# Nanobody edits against an archaeal ASCH domain-containing protein

Target, an ASCH domain-containing protein from Archaea: MLMLLFNRCLVEPILTGRKVETRRVWKRCLVKPNRVYTASTDYSRDGIFARLYIKYVKRQRLGEMSDEDAMLEGFSSLEEFKNVWVGCYGIDSWDPMLEVYVIGFKVVDATTATITHPECCCRAESPHSLMSPLPSQA

Starting nanobody: QVQLQESGGGLVQAGGSLRLSCAASGSISSYYGTTWYRQAPGKQREWVATMFDNSLAAYASSVEGRFTLSRDNAKNTVYLQMNSLKPEDTAVYYCNLYQNRRQYWGQGTQVTVSS

This is the structural model for those sequences.
């Protein structure tokens, strides 16, 4: 079963309900609506922190995001979301024409988690995002 | 407009218990959940526990097994039962309610655990 990977800094936003969407740069959608997927911080069982029910999947270009969209991602503003995105994927990664999958979810099971508040320095938390080169590289 | 009032804090010896209350008033509609945070002097605010709108609860590992969430929907109140308290549980405890993409905070209640 596919695990949805998240940076450790996003665990608390998910478990408190502030983050209910994730945006993924995938060549094809890897999840389906009305299915439950394991959420983890790594590929090990020790990283598992929740199970997520997928409510919807839609497409969006990054340039169409609003402050409200950023709040669904668990950030206070679009500016904060952009800064984290660029920190994760590089200075040239914010392409307004880049199309992403928007995955809406809710928590349906949770495990005990150790929560730290590191800066949200997103490493490549989703292997599938890393396998999908950003269009701006061409 | 949502107002939150925490209560139930105080001074207790290690191994003791306290029950915190987070009473919500105002325009309560569909909401995602109620969260307890805590902050000790000189430290960052720490997530403690969340009760979701379907009564599922999640706990930080530092409190799991010792703290228990419950709620009384008739009073719009969430309770945090804190057992086997340790000096490191000393903090101001804050209640947070998340509704309609907005967060509402209480003013906090002090919990002091002496050894």
């Amino acid at each position: 079963m596919l695990m949805l990977l998240f940076n450790r800094c996003l665990v608390e936003p998910i478990l408190t309900g502030r983050k209910v969407e994730t945006r993924r740069v995938w060549k094809r959608c890897l999840v389906k609506p009305n299915r439950v997927y394991t959420a983890s911080t790594d590929y090990s069982r020790d990283g598992i922190f929740a199970r997520l029910y997928i409510k919807y999947v839609k497409r969006q270009r990054l340039g169409e995001m609003s402050d409200e969209d950023a709040m669904l991602e668990g950030f206070s503003s679009l500016e904060e979301f952009k800064n984290v995105w660029v920190g994760c994927y590089g200075i040239d990664s914010w392409d307004p024409m880049l199309e992403v999958y928007v995955i809406g979810f809710k928590v349906v099971d949770a495990t005990t988690a150790t929560i730290t508040h590191p800066e949200c320095c997103c490493r490549a938390e989703s292997p599938h995002s890393l396998m999908s080169p950003l269009p701006s590289q061409a | 407009q949502v107002q939150l009032q925490e209560s139930g804090g105080g001074l207790v010896q290690a191994g003791g218990s306290l029950r915190l209350s987070c009473a919500a008033s105002g325009s309560i509609s569909s909401y995602y959940g109620t969260t307890w945070y805590r902050q000790a002097p000189g430290k960052q605010r720490e997530w403690v526990a969340t009760m979701f709108d379907n009564s599922l609860a999640a706990y930080a590992s530092s409190v799991e097994g010792r703290f228990t969430l419950s709620r009384d929907n008739a009073k719009n109140t969430v309770y945090l039962q804190m057992n086997s308290l340790k000096p490191e549980d000393t903090a101001v405890y804050y209640c947070n309610l998340y509704q309609n993409r907005r967060q509402y905070w209480g003013q906090g209640t002090q919990v002091t655990v002496s050894s």

Every structure and binding outcome here was computed rather than measured.

## Glycine in place of Tyr32

With glycine in place of Tyr32 in the nanobody's CDR1, predicted affinity stayed about the same. The tyrosine had only grazed target Gly17, so there was probably little to lose by removing the ring. The variant could not be placed reliably on the target, and the starting design remained the parent sequence.

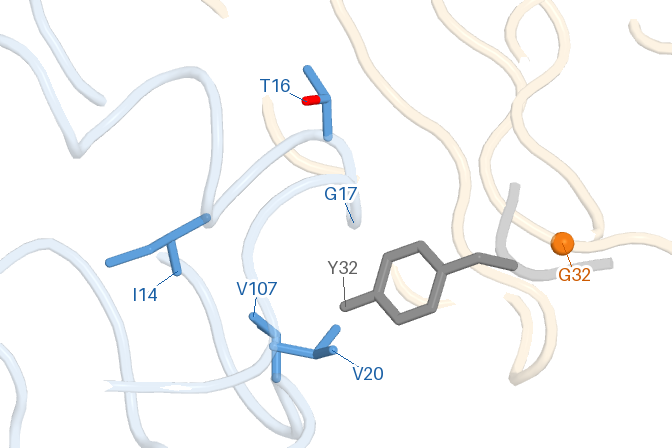
Glycine in place of Tyr32 near target Thr16 and Gly17, with the old side chain gray, the new residue orange and target residues blue. Each close-up shows one of several predicted models, with close polar atoms joined by dashes; only those that persist from model to model count as bonds in the text.

## Asparagine in place of Leu56

What asparagine in place of Leu56 did to predicted binding was weaken it. This CDR2 leucine had rested against Val107, Val108 and Asp109 on a target strand. The variant's pose was uncertain, but a polar amide was plausibly a poorer partner for the two valines. Leucine stayed.

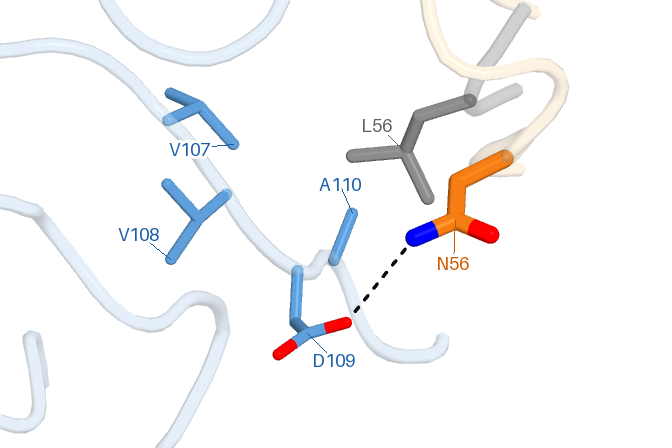
Asparagine in place of Leu56, beside target residues Val107 to Ala110.

## Aspartate in place of Tyr98

For modelled binding, aspartate in place of Tyr98 in CDR3 was harmful. The ring had lain against Gly17 and Arg18 in a target loop. Although aspartate can pair with arginine, no dependable pose emerged, suggesting that a short acid could not replace the broad aromatic surface. The edit was dropped.

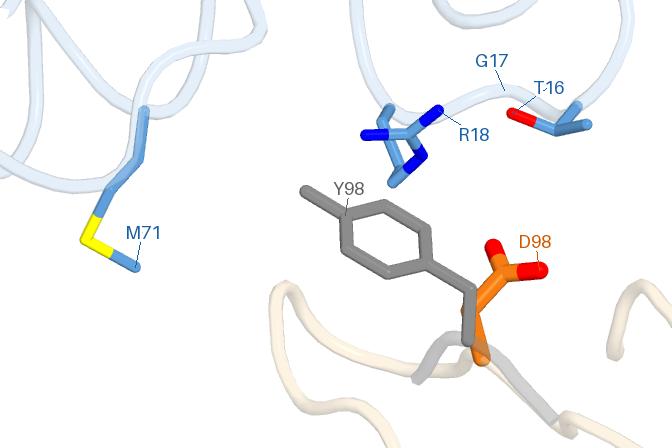
Aspartate in place of Tyr98, overlaid on the earlier pose near target Gly17 and Arg18.

## Glutamine in place of Thr35, glutamate in place of Leu56 and asparagine in place of Tyr98

Together, these edits lowered predicted affinity and were discarded. In the parent sequence, Thr35 of CDR1 had brushed target Thr16, Leu56 had covered the target strand, and Tyr98 had met target Gly17 and Arg18. Losing two packing side chains at once was a likely cause, but the complex was poorly defined and no single edit could be blamed.

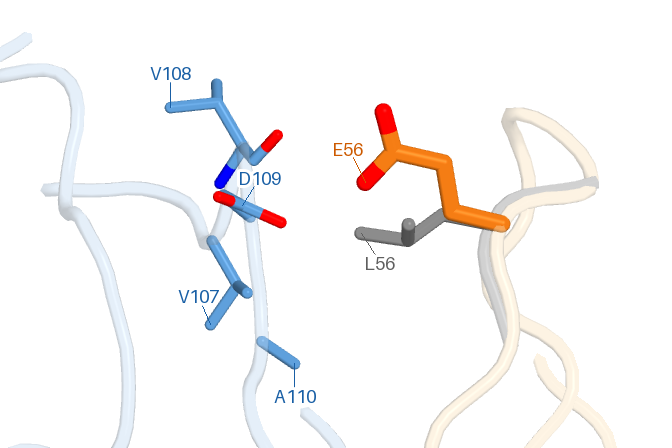
Glutamate in place of Leu56, overlaid on the earlier pose beside target Val107 to Ala110.

## Tyrosine in place of Thr50

In models of the complex, the variant with tyrosine in place of Thr50 bound less favorably than the parent sequence. The small CDR2 threonine had sat directly against target Thr16. A bulky ring may have crowded that spot, though there was no trustworthy pose to confirm it. Threonine was retained.

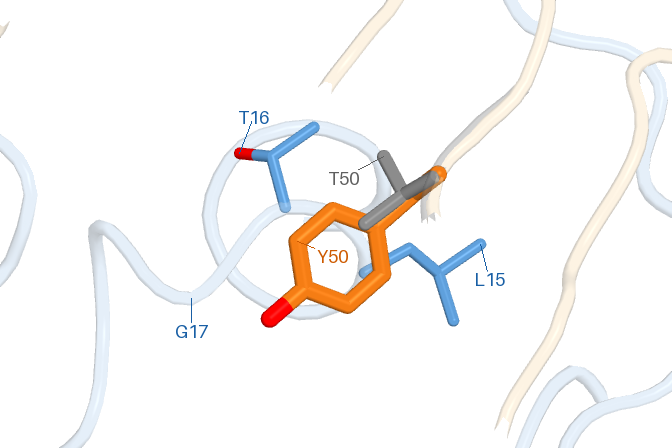
Tyrosine in place of Thr50, overlaid on the earlier pose near target Leu15, Thr16 and Gly17.

## Lysine in place of Arg101

When lysine was put in place of Arg101 in CDR3, predicted recognition of the target deteriorated. Arginine had formed a salt bridge with target Glu68 and leaned on Leu72. Lysine preserved the charge, so arginine's reach or its flat, hydrogen-bonding guanidinium group may have mattered. The variant gave no reliable pose and was set aside.

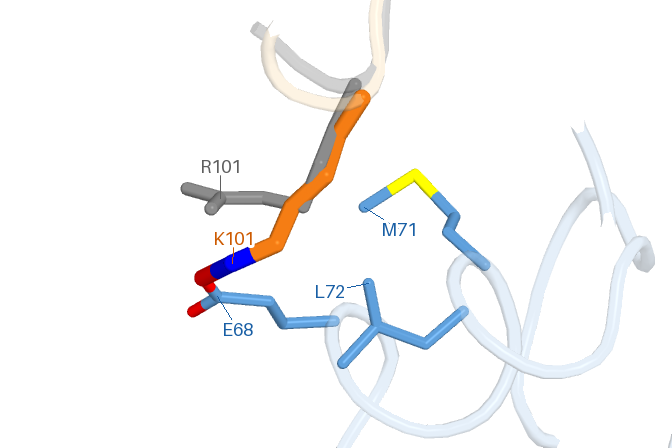
Lysine in place of Arg101, with target Glu68, Met71 and Leu72.

## Leucine in place of Phe52

With leucine in place of Phe52 in CDR2, predicted affinity improved greatly. Phenylalanine had contacted target Leu15 and Val107, whereas leucine kept only Val107, so the contacts alone did not explain the gain. A smaller hydrophobic side chain may have let the surrounding surfaces settle together more comfortably. This variant became the parent sequence.

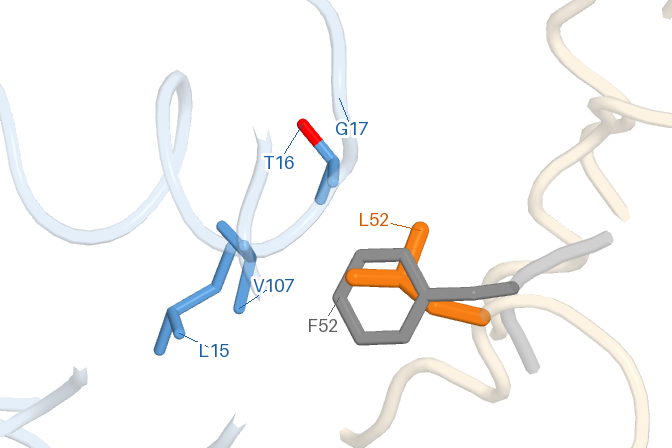
Leucine in place of Phe52, with target Leu15, Thr16, Gly17 and Val107.

## Phenylalanine in place of Tyr31

The effect of phenylalanine in place of Tyr31 was to weaken computed binding. The CDR1 tyrosine had only just reached target Lys106, and phenylalanine made no lasting contact. Elsewhere, binder Arg101 gained contact with target Met71, while binder Leu56 lost target Val108 and Asp109. That looser hold on the strand may have been the cost. Tyrosine stayed.

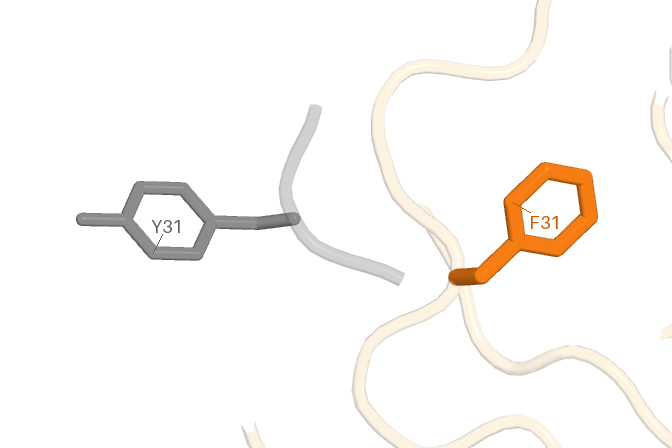
Phenylalanine in place of Tyr31, with the old binder laid onto the new pose and no target residue near enough to draw.

## Arginine in place of Tyr31, tryptophan in place of Leu56 and serine in place of Arg101

For predicted binding, this combination was very harmful. Tyr31 had been marginal, but Leu56 had lain along the target strand and Arg101 had touched target Leu72. Tryptophan may have been too large and serine too short, although their effects could not be separated from that of Arg31. No credible pose was found, and the parent sequence stood.

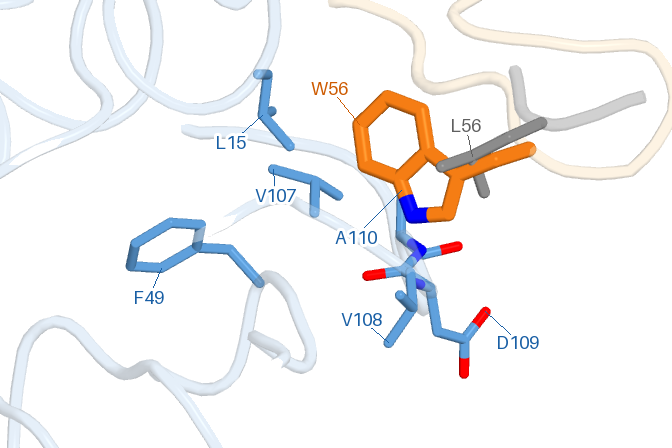
Tryptophan in place of Leu56, overlaid on the earlier pose near target Leu15, Phe49 and Val107 to Ala110.

## Leucine in place of Ala57

Leucine in place of Ala57 in CDR2 raised predicted affinity. Alanine had made no consistent contact, while the longer leucine just reached target Ala110. A little extra hydrophobic cover may have helped, but so light a touch was an incomplete explanation. The edit was carried forward alongside Leu52.

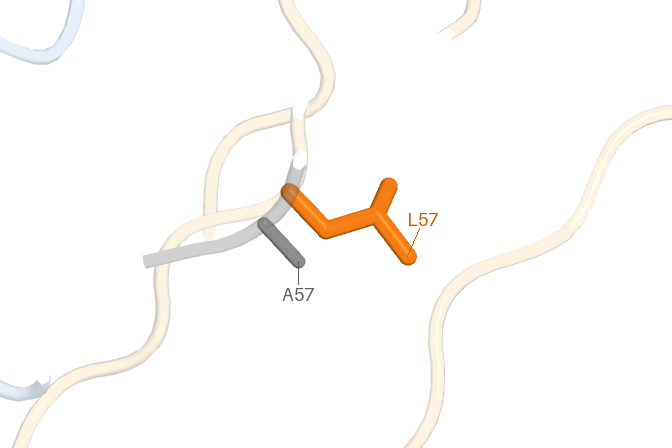
Leucine in place of Ala57, with no target residue close enough to draw.

## Aspartate in place of Leu52

In the modelled complex, the variant with aspartate in place of Leu52 bound far less favorably than the parent sequence. Leucine had by then been nestled against target Gly17 and Val107. The new pose was unreliable, but burying a charge on that nonpolar patch would be expected to cost hydration with little return. Leucine was kept.

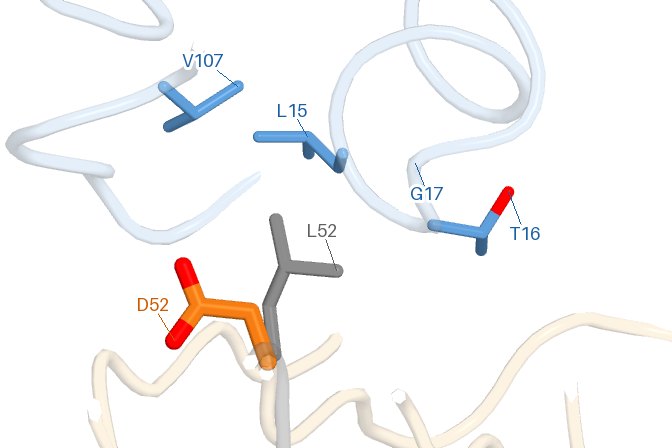
Aspartate in place of Leu52, overlaid on the earlier pose near target Leu15, Gly17 and Val107.

## Phenylalanine in place of Tyr98

Once phenylalanine stood in place of Tyr98, predicted recognition of the target improved. The ring still lay against target Gly17 and Arg18, and binder Arg101 gained hydrogen bonds to the backbones of target Arg18 and Met71. Taken with the aspartate variant at position 98, this suggested that the ring was useful and its hydroxyl dispensable. Phe98 entered the parent sequence.

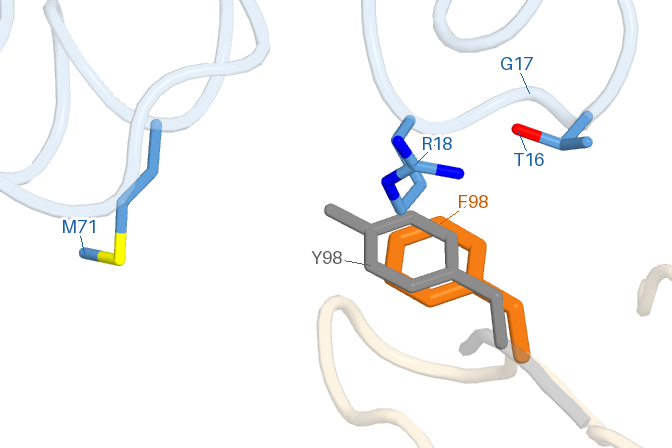
Phenylalanine in place of Tyr98, with target Gly17, Arg18 and Met71.

## Aspartate in place of Gln103

With aspartate in place of Gln103 in CDR3, computed affinity was essentially maintained. Simple contact with target Arg18 became a salt bridge, and binder Asn96 gained a hydrogen bond to the same arginine. The cost of stripping water from charged groups may have offset these bonds. The parent sequence was left unchanged.

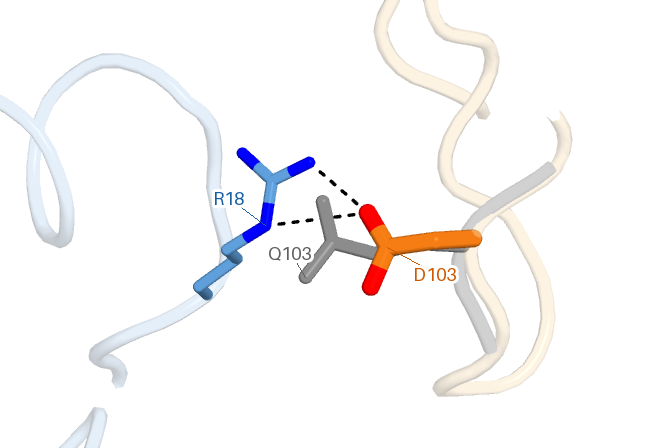
Aspartate in place of Gln103, beside target Arg18.

## Serine in place of Gly33, valine in place of Leu56 and aspartate in place of Gln103

What these edits jointly did to predicted binding was strengthen it. Where glycine had made no stable contact, Ser33 in CDR1 touched target Thr16 and hydrogen-bonded to its backbone. Val56 gave up target Val107 but held Val108, Asp109 and Ala110. Asp103 again formed a salt bridge with target Arg18, joined by the hydrogen bond from binder Asn96.

Since Asp103 alone had been neutral, the gain probably involved serine, valine or an interplay among the edits. All three were carried forward.

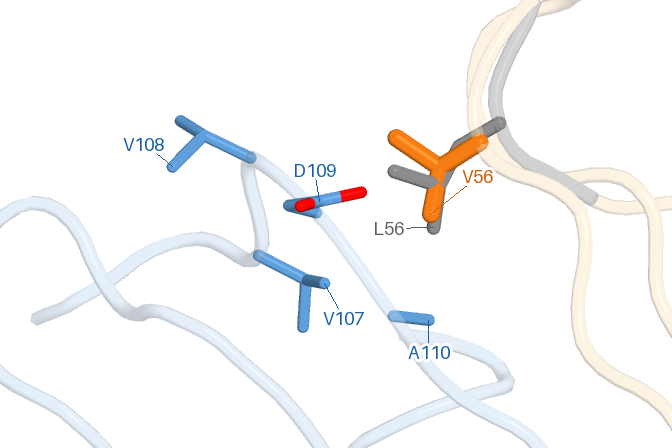
Valine in place of Leu56, beside target Val107 to Ala110.

## Glutamate in place of Thr50

For modelled binding, glutamate in place of Thr50 was severely harmful. Threonine had still been seated against target Thr16, and the variant had no well-defined pose. As tyrosine had also fared poorly here, the site seemed short of room, with a buried charge perhaps adding to the penalty. The edit was rejected.

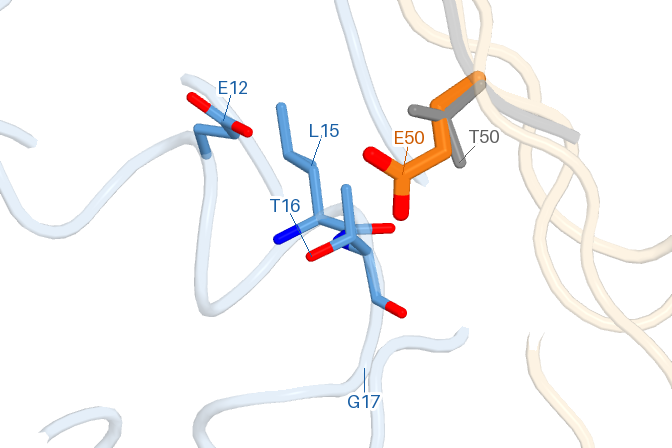
Glutamate in place of Thr50, overlaid on the earlier pose near target Glu12, Leu15 and Thr16.

## The resulting design and what the target favors

Best design overall: QVQLQESGGGLVQAGGSLRLSCAASGSISSYYSTTWYRQAPGKQREWVATMLDNSVLAYASSVEGRFTLSRDNAKNTVYLQMNSLKPEDTAVYYCNLFQNRRDYWGQGTQVTVSS

It carried Ser33, Leu52, Val56, Leu57, Phe98 and Asp103. Its interface was modelled with confidence, and it was predicted to bind far better than the starting nanobody.

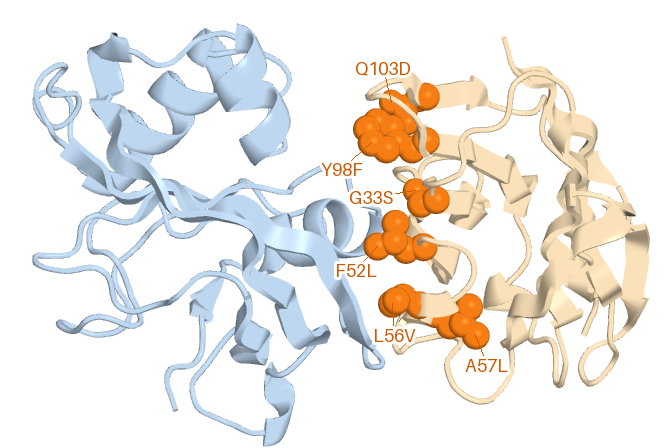
The whole final complex, with the target pale blue, the binder pale orange and side chains that differ from the start as orange spheres.

Along the target strand from Val107 to Ala110, the predictions favored aliphatic side chains in CDR2: leucine at 52, leucine or valine at 56, and leucine at the neighboring position 57. Against target Thr16 they favored compact threonine at 50, and accepted serine at 33 as part of a combination. Around target Gly17 and Arg18 they preferred phenylalanine at 98 and arginine at 101, which finally hydrogen-bonded to the backbones of both those target residues and Met71. Aspartate at 103 paired with target Arg18 but brought no predicted gain alone.

Unedited binder residues carried the rest of the modelled interface, so their preferences went untested. Tyr37 hydrogen-bonded to target Glu12 and Arg18, and Trp47 covered target Glu12, Leu15, Ala113 and Ile115. Tyr59 and Ser61 made backbone hydrogen bonds with target Ala113, with further contacts from binder Ala58, Glu64 and Asn96.

The predictions argued against aspartate at binder positions 52 and 98, large or acidic side chains at 50, asparagine at 56, lysine at 101 and phenylalanine at 31. Overall, they favored well-sized nonpolar side chains and hydrogen bonds to the target's backbone over added charge.